# A helical minibinder against a DUF6894 domain

A surface that mixes oily side chains with carboxylates poses a chemical dilemma: covering the hydrocarbon is favorable, but any polar group buried along with it needs a partner to replace the water it loses. A DUF6894 domain-containing protein from Methylobacterium presented such a surface to a 78-residue minibinder. All structures and outcomes here were computed, and none was tested by experiment.

Target sequence: MPRFFIDSNDDEFHLRDEEGQEFPDAMAARDAAMMMLPDMAREKIPDGDSRRFCVTVRDQSGTTLYTADLILKGEWKHVGSPSR

Starting binder sequence: MKEAILKELRALLKEVLSESSSGPDEELIKALNELVREVPSKEEAEPYKKRIRKAYEEGSRWRIWVILQELIKALKKQ

In the starting model, the binder's fourth helix lay across the target's strand residues Phe13 and Leu15 and helix residues Met36 and Met40. The target's Asp39 and Glu43 flanked this patch on one side, and a loop bearing Asp17, Glu19 and Gln21 flanked it on the other. A script chose the edits, applying each round's to the running best.

## The central patch and the acidic loop

Round 1 put tyrosine in place of both Trp62 and Trp65 in the binder's fourth helix, and was expected to strengthen the complex. Tyr62 gave up tryptophan's contact with the target's Phe13 but kept the hydrogen bond to Ser8, the contacts with Met36, Asp39 and Met40, and a backbone hydrogen bond to Asp39. Tyr65 left Gln21, stayed against Leu15 and Met36, and formed new hydrogen bonds to Asp17 and the backbone of Ile6. A ring tipped with a hydroxyl plausibly suited an oily floor with polar edges, although the two edits could not be judged separately. Both were carried forward.

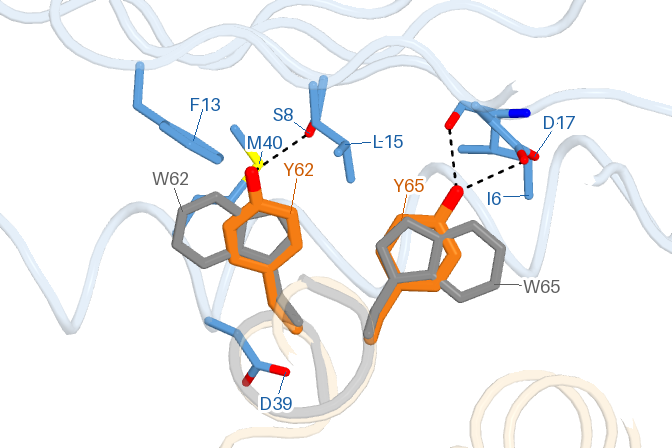
Tyrosine in place of Trp62 and Trp65 near the target's Ile6, Ser8, Leu15, Asp17 and Asp39, with old side chains gray, new ones orange and target residues blue. Throughout, dashed lines are the polar contacts of just the one model drawn; the text follows the consensus of the predictions, so the two can differ.

With round 2's lysine in place of Arg10, in the first helix, and phenylalanine in place of Ile72, in the fourth, predicted affinity was lower. Arg10 had formed a salt bridge with the target's Glu19, whereas the shorter lysine only grazed Glu19 and Gln21. Phe72 rested against Glu19 as isoleucine had. The lost bridge was a likely cost, though the ring may have contributed.

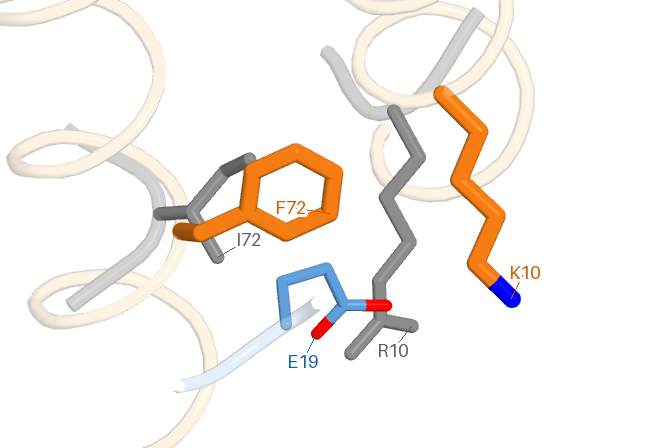
Lysine in place of Arg10 and phenylalanine in place of Ile72, beside the target's Glu19.

Round 3 tried histidine in place of Arg63 and arginine in place of Ile72, and the computed verdict was detrimental. At binder position 63, a salt bridge to the target's Glu43 became a hydrogen bond. Arg72 lay against Glu19 without forming a salt bridge, and the binder's Leu13 lost touch with that glutamate. Placing a positive charge near an acid had not been enough to pair them.

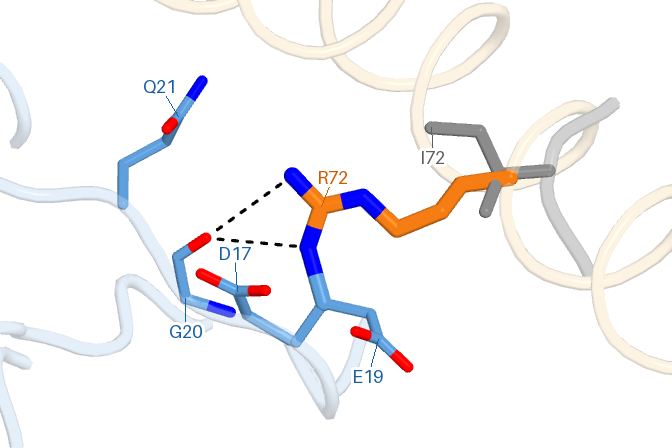
Arginine in place of Ile72, with the target's Asp17, Glu19, Gly20 and Gln21.

In round 4, isoleucine in place of Tyr65 and tyrosine in place of Ile72 left the modelled grip far looser than before. No reliable bound arrangement emerged, so the new contacts were unknown. Isoleucine could not have supplied Tyr65's hydrogen bonds to the target's Ile6 and Asp17, a reasonable suspect, but the larger residue at 72 may also have interfered.

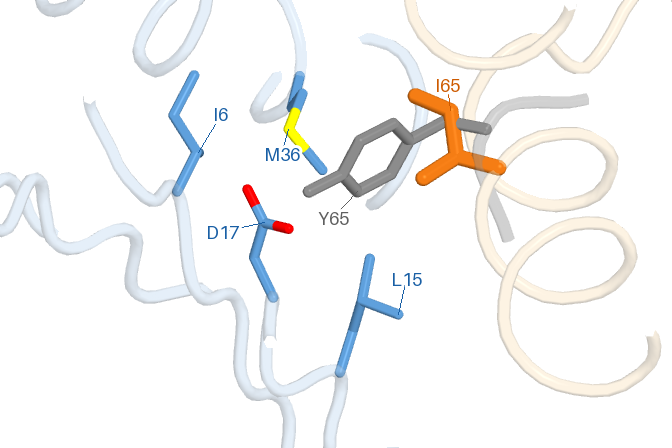
Isoleucine in place of Tyr65, with the target's Ile6, Leu15, Asp17 and Met36.

Round 5's isoleucine in place of both Tyr62 and Tyr65 produced far looser predicted binding than the running best. Again the binder could not be placed with confidence. Isoleucine is short, branched and without a polar tip, so the result suggested that hydrophobicity alone did not satisfy the central patch.

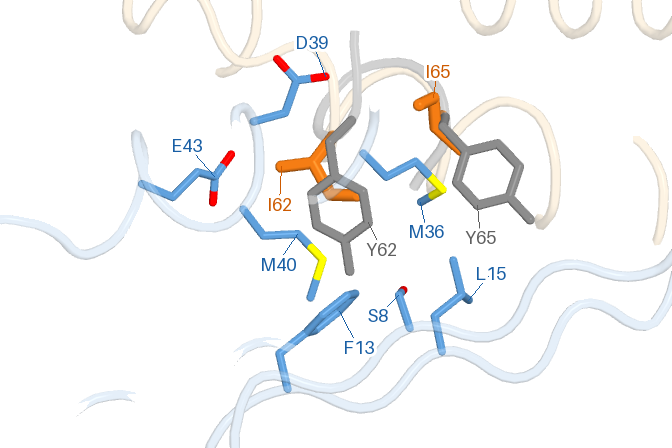
Isoleucine in place of Tyr62 and Tyr65, with the target's Ser8, Phe13, Leu15, Met36 and Met40.

For round 6, with isoleucine in place of Leu17 in the first helix and leucine in place of Gln69 in the fourth, affinity was estimated to be close to that of the running best. The binder's Ile17 kept leucine's contacts with the target's Gln21 and Phe23 and added Met36. Leu69 lost glutamine's hydrogen bond to the target's Asp17 but lay against Leu15, Asp17 and Glu19. Extra packing may have offset the missing bond. Neither edit was kept.

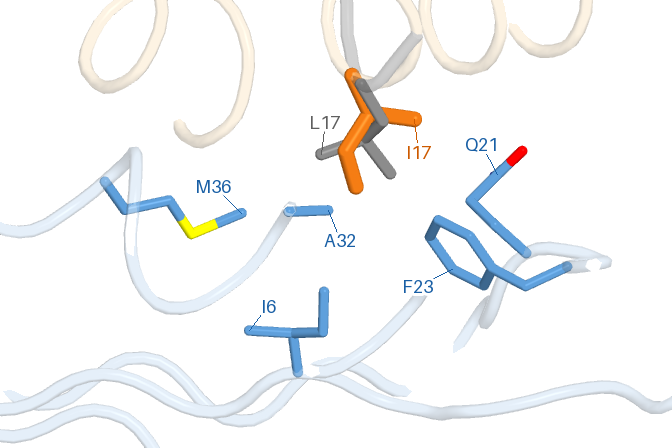
Isoleucine in place of Leu17, with the target's Gln21, Phe23, Ala32 and Met36.

## The pocket between Ser8 and Met40

Round 7 introduced glutamine in place of Arg10 and leucine in place of Tyr62, and was expected to weaken the complex greatly. Gln10 reduced the salt bridge with the target's Glu19 to a hydrogen bond. Leu62 still touched Asp39 and Met40 but no longer reached Ser8 or Met36, and its backbone bond to Asp39 was gone. The binder's Tyr65 also lost its bond to Ile6, while Arg61 traded its backbone bond to Asp39 for a salt bridge, as though the helix had shifted.

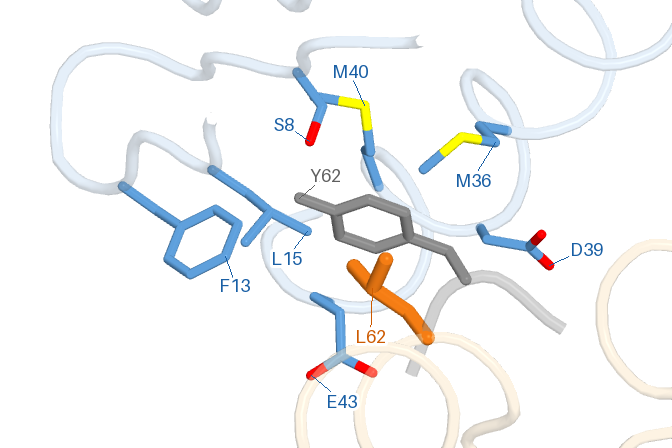
Leucine in place of Tyr62, with the target's Ser8, Met36, Asp39 and Met40.

Once round 8 had put methionine in place of Leu17 and leucine in place of Tyr62, predicted affinity was much lower. Met17 kept contact with the target's Gln21 but not Phe23. Leu62 again met only Asp39 and Met40, and this time the binder's Tyr65 lost its bond to the target's Asp17. Similar damage alongside a different partner edit pointed to leucine as the main cause, probably because it was too short to span the pocket.

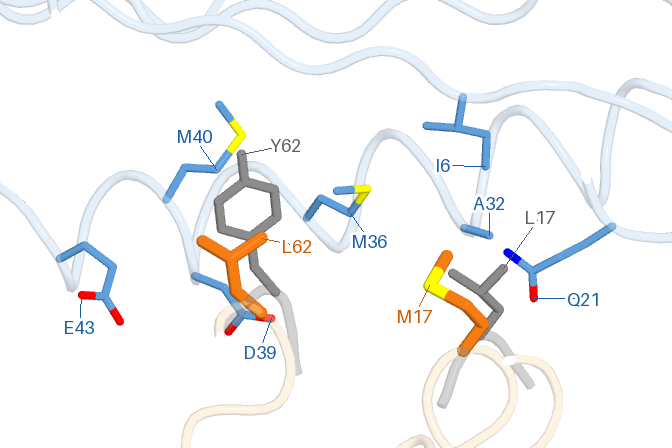
Leucine in place of Tyr62 and methionine in place of Leu17, with the target's Gln21, Met36, Asp39 and Met40.

Round 9 combined phenylalanine in place of Tyr62 with glutamate in place of Gln69, and the computed verdict was strongly detrimental. Phe62 preserved tyrosine's packing and added the target's Phe13, but had no hydroxyl to offer Ser8. Glu69 replaced a hydrogen bond to the target's Asp17 with a close approach of negative charges. Since round 6 had tolerated losing that bond, the likely costs were repulsion, the missing hydroxyl, or both.

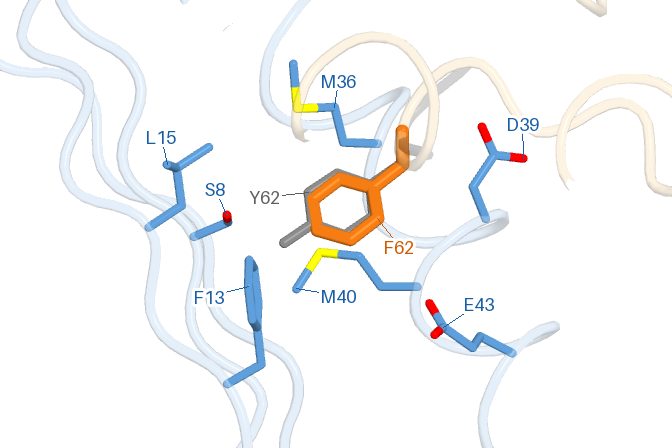
Phenylalanine in place of Tyr62, with the target's Ser8, Phe13, Met36 and Met40.

## The flanks near Phe23 and Glu43

In round 10, valine in place of Leu17 and leucine in place of Arg63 made the modelled grip tighter than before. Val17 retained contact with the target's Gln21 and Phe23. Leu63 lay against Glu43 without arginine's salt bridge, which Lys54 of the binder's third helix took over, although the binder's Glu58 also came close to that acid. The binder's Val66 gained contact with Leu15. Smaller side chains may have let the helices settle more closely, but neither edit could be credited alone. Both joined the running best.

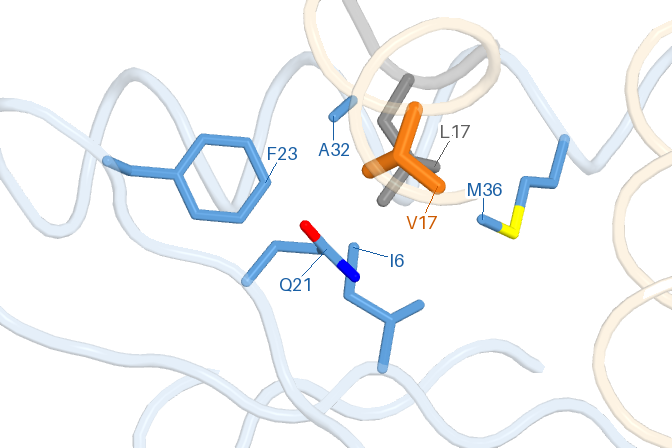
Valine in place of Leu17, with the target's Gln21, Phe23, Ala32 and Met36.

Round 11's arginine in place of Lys54 and asparagine in place of Gly59 produced predicted binding equivalent to the running best. Arg54 maintained the salt bridge to the target's Glu43. In the binder's loop, glycine had only brushed Asp39, and asparagine did little more with Asp39 and Arg42. With essentially the same interactions on offer, the edits were not adopted.

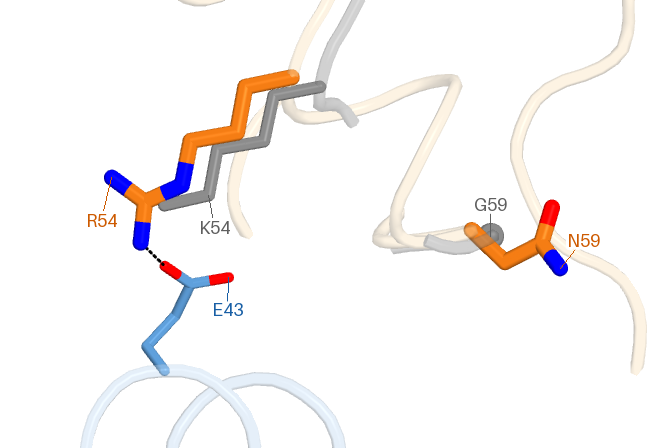
Arginine in place of Lys54 and asparagine in place of Gly59, with the target's Glu43.

For round 12, with methionine in place of Ser20 and isoleucine in place of Pro24, estimated affinity stayed near that of the running best. Neither original loop residue had touched the target consistently, and Ile24 did not either. Met20 reached the target's Ala32 and Met36, while the binder's Ser21 met Met35. These contacts earned the edits no place in the design, perhaps because ordering a flexible loop costs about as much as such packing returns.

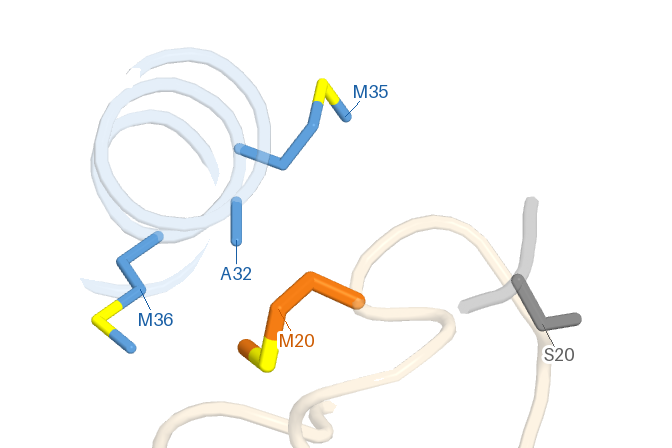
Methionine in place of Ser20 near the target's Ala32, Met35 and Met36, with the old binder laid onto the new pose.

Round 13 placed tyrosine at Lys54 and histidine at Arg61, and was expected to leave the complex about as strong as before. Tyr54 exchanged the salt bridge to the target's Glu43 for a hydrogen bond and packing. His61, in the fourth helix, kept the backbone hydrogen bond to Asp39, which requires no particular side chain. The running best stood.

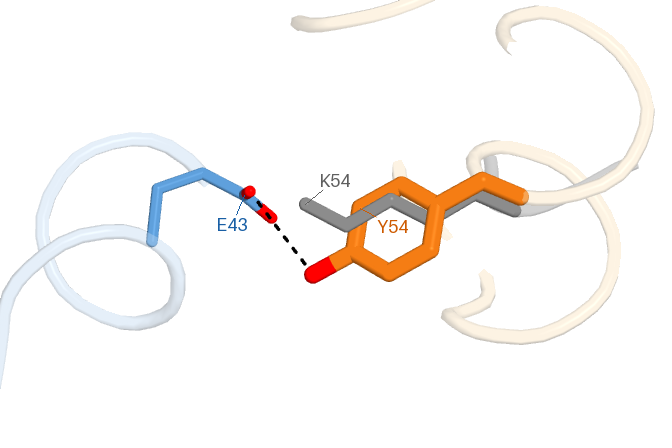
Tyrosine in place of Lys54, beside the target's Glu43.

## The rim near Glu43 and Arg16

With round 14's threonine in place of Lys54 and arginine in place of Lys73, predicted affinity was essentially unchanged. Thr54 made no lasting contact with the target, while Arg73, in the fourth helix, preserved lysine's hydrogen bond to the backbone of the target's Arg16. The bridge to Glu43 thus seemed dispensable, as ion pairs exposed to water often are, and was unlikely to explain round 10 by itself.

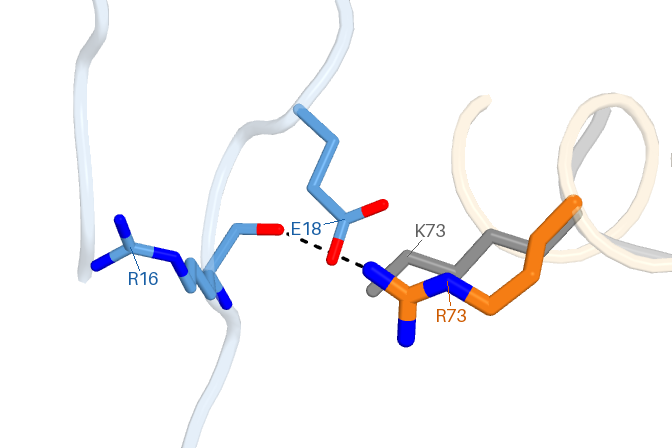
Arginine in place of Lys73, with the target's Arg16 and Glu18.

Round 15 tried isoleucine in place of Lys54 and tyrosine in place of Lys73, and the computed verdict was that they made little difference. Neither new residue engaged the target steadily, so the bridge to Glu43 and the bond to Arg16 both disappeared. These rim interactions appeared to contribute little. Both lysines remained in the running best.

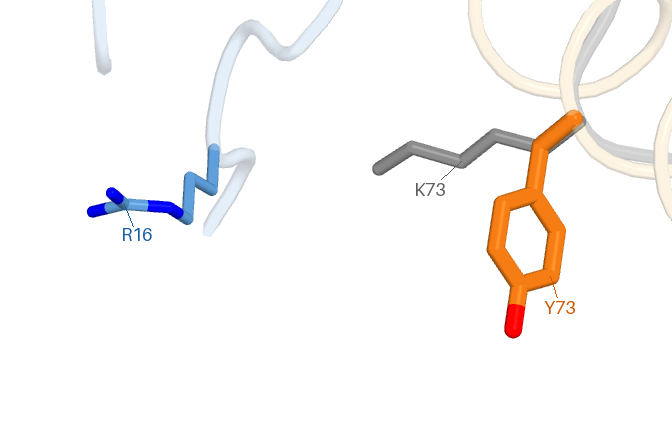
Tyrosine in place of Lys73, beside the target's Arg16.

## The surroundings of Glu19 and Asp39

In round 16, phenylalanine in place of both Leu13 and Ile72 left the modelled grip looser than before. Both rings lay against the target's Glu19, like the side chains they replaced. The binder's Lys14 gained contact with Gln21 and Val17 moved from Gln21 to Met36, while Val66 lost Leu15. The added bulk may have nudged the helices out of position, with little to gain from rings beside a carboxylate.

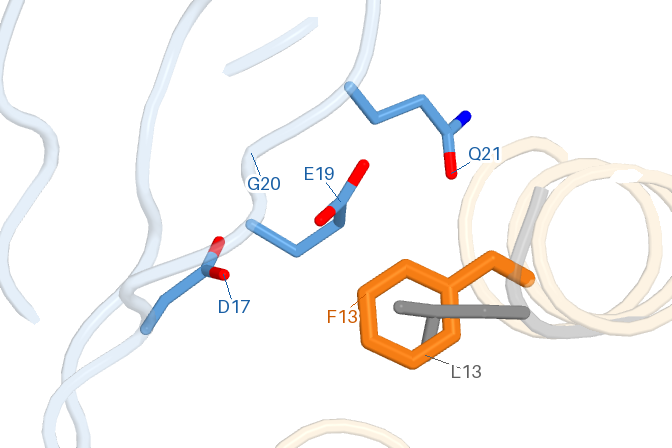
Phenylalanine in place of Leu13, with the target's Asp17, Glu19, Gly20 and Gln21.

Round 17's tryptophan in place of Arg61 and tyrosine in place of Leu63 produced looser predicted binding than the running best. Trp61 kept the backbone bond to the target's Asp39, and Tyr63 still rested against Glu43. The large rings found no new partners, and the binder's Val66 again lost Leu15, which hinted at poorer seating of the fourth helix.

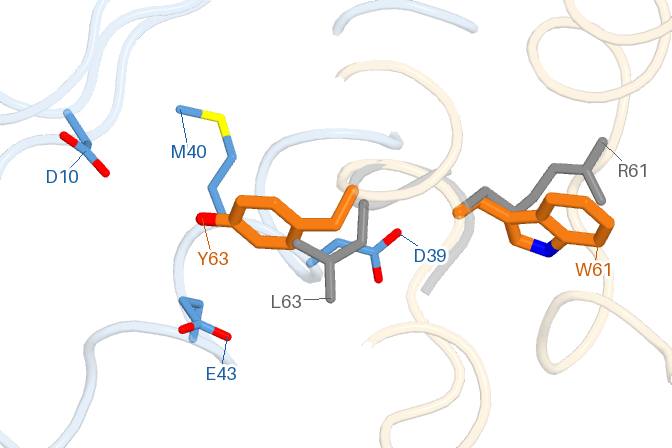
Tyrosine in place of Leu63 and tryptophan in place of Arg61, with the target's Asp10, Asp39, Met40 and Glu43.

For round 18, with phenylalanine in place of Leu13 and leucine in place of Tyr62, affinity was estimated to be far below that of the running best. The model gave no trustworthy placement from which to read contacts. Losing Tyr62's reach to the target's Ser8 and Met36 would fit rounds 7 and 8, although Phe13 in the binder may have added to the harm.

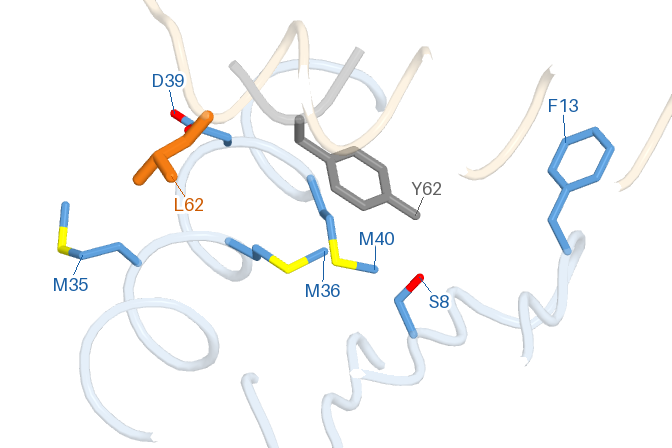
Leucine in place of Tyr62, with the target's Ser8, Phe13, Met36, Asp39 and Met40.

Round 19 introduced valine in place of Arg61 and methionine in place of Ile72, and was expected to weaken the complex. Val61 kept the backbone bond to the target's Asp39, and Met72 stayed against Glu19. The binder's Val66 lost Leu15, while Leu13 gained Gln21 and Gln69 drew against Asp17. These small shifts did not clearly explain the result.

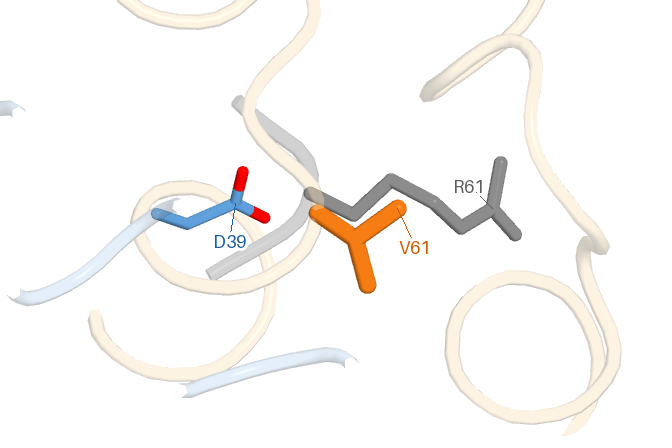
Valine in place of Arg61, beside the target's Asp39.

## What the site asked of a binder

The best design overall came from round 10. It carried Val17, Tyr62, Leu63 and Tyr65, had a confidently modelled interface, and was predicted to bind better than the starting design.

Final binder sequence: MKEAILKELRALLKEVVSESSSGPDEELIKALNELVREVPSKEEAEPYKKRIRKAYEEGSRYLIYVILQELIKALKKQ

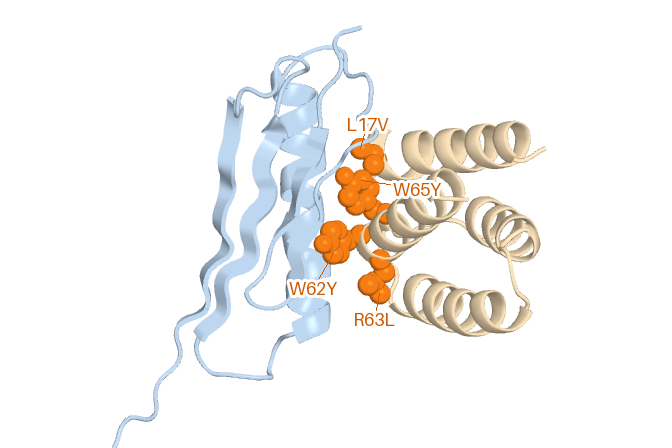
The whole final complex, with the target pale blue, the binder pale orange and the side chains that differ from the start as orange spheres.

The predictions favored an interface carried by binder positions 62 and 65, each with an aromatic ring able to donate a hydrogen bond. Tyrosine at 62 spanned the target's Met36 and Met40 to reach Ser8, while tyrosine at 65 covered Leu15 and Met36 and bonded to Ile6 and Asp17. Every variant with an aliphatic residue at either position fared far worse.

Around this core, the predictions favored modest hydrophobic side chains at binder positions 13, 17, 63, 66 and 72, arginine at 10 to pair with the target's Glu19, and a neutral residue at 69. Positions 20, 24, 54, 59 and 73 tolerated change without benefit. With the caution that edits always came in pairs, the things to avoid were an acid facing the target's Asp17, bulky rings at binder positions 13, 61 and 63, and replacement of Ile72, which accompanied a predicted loss every time.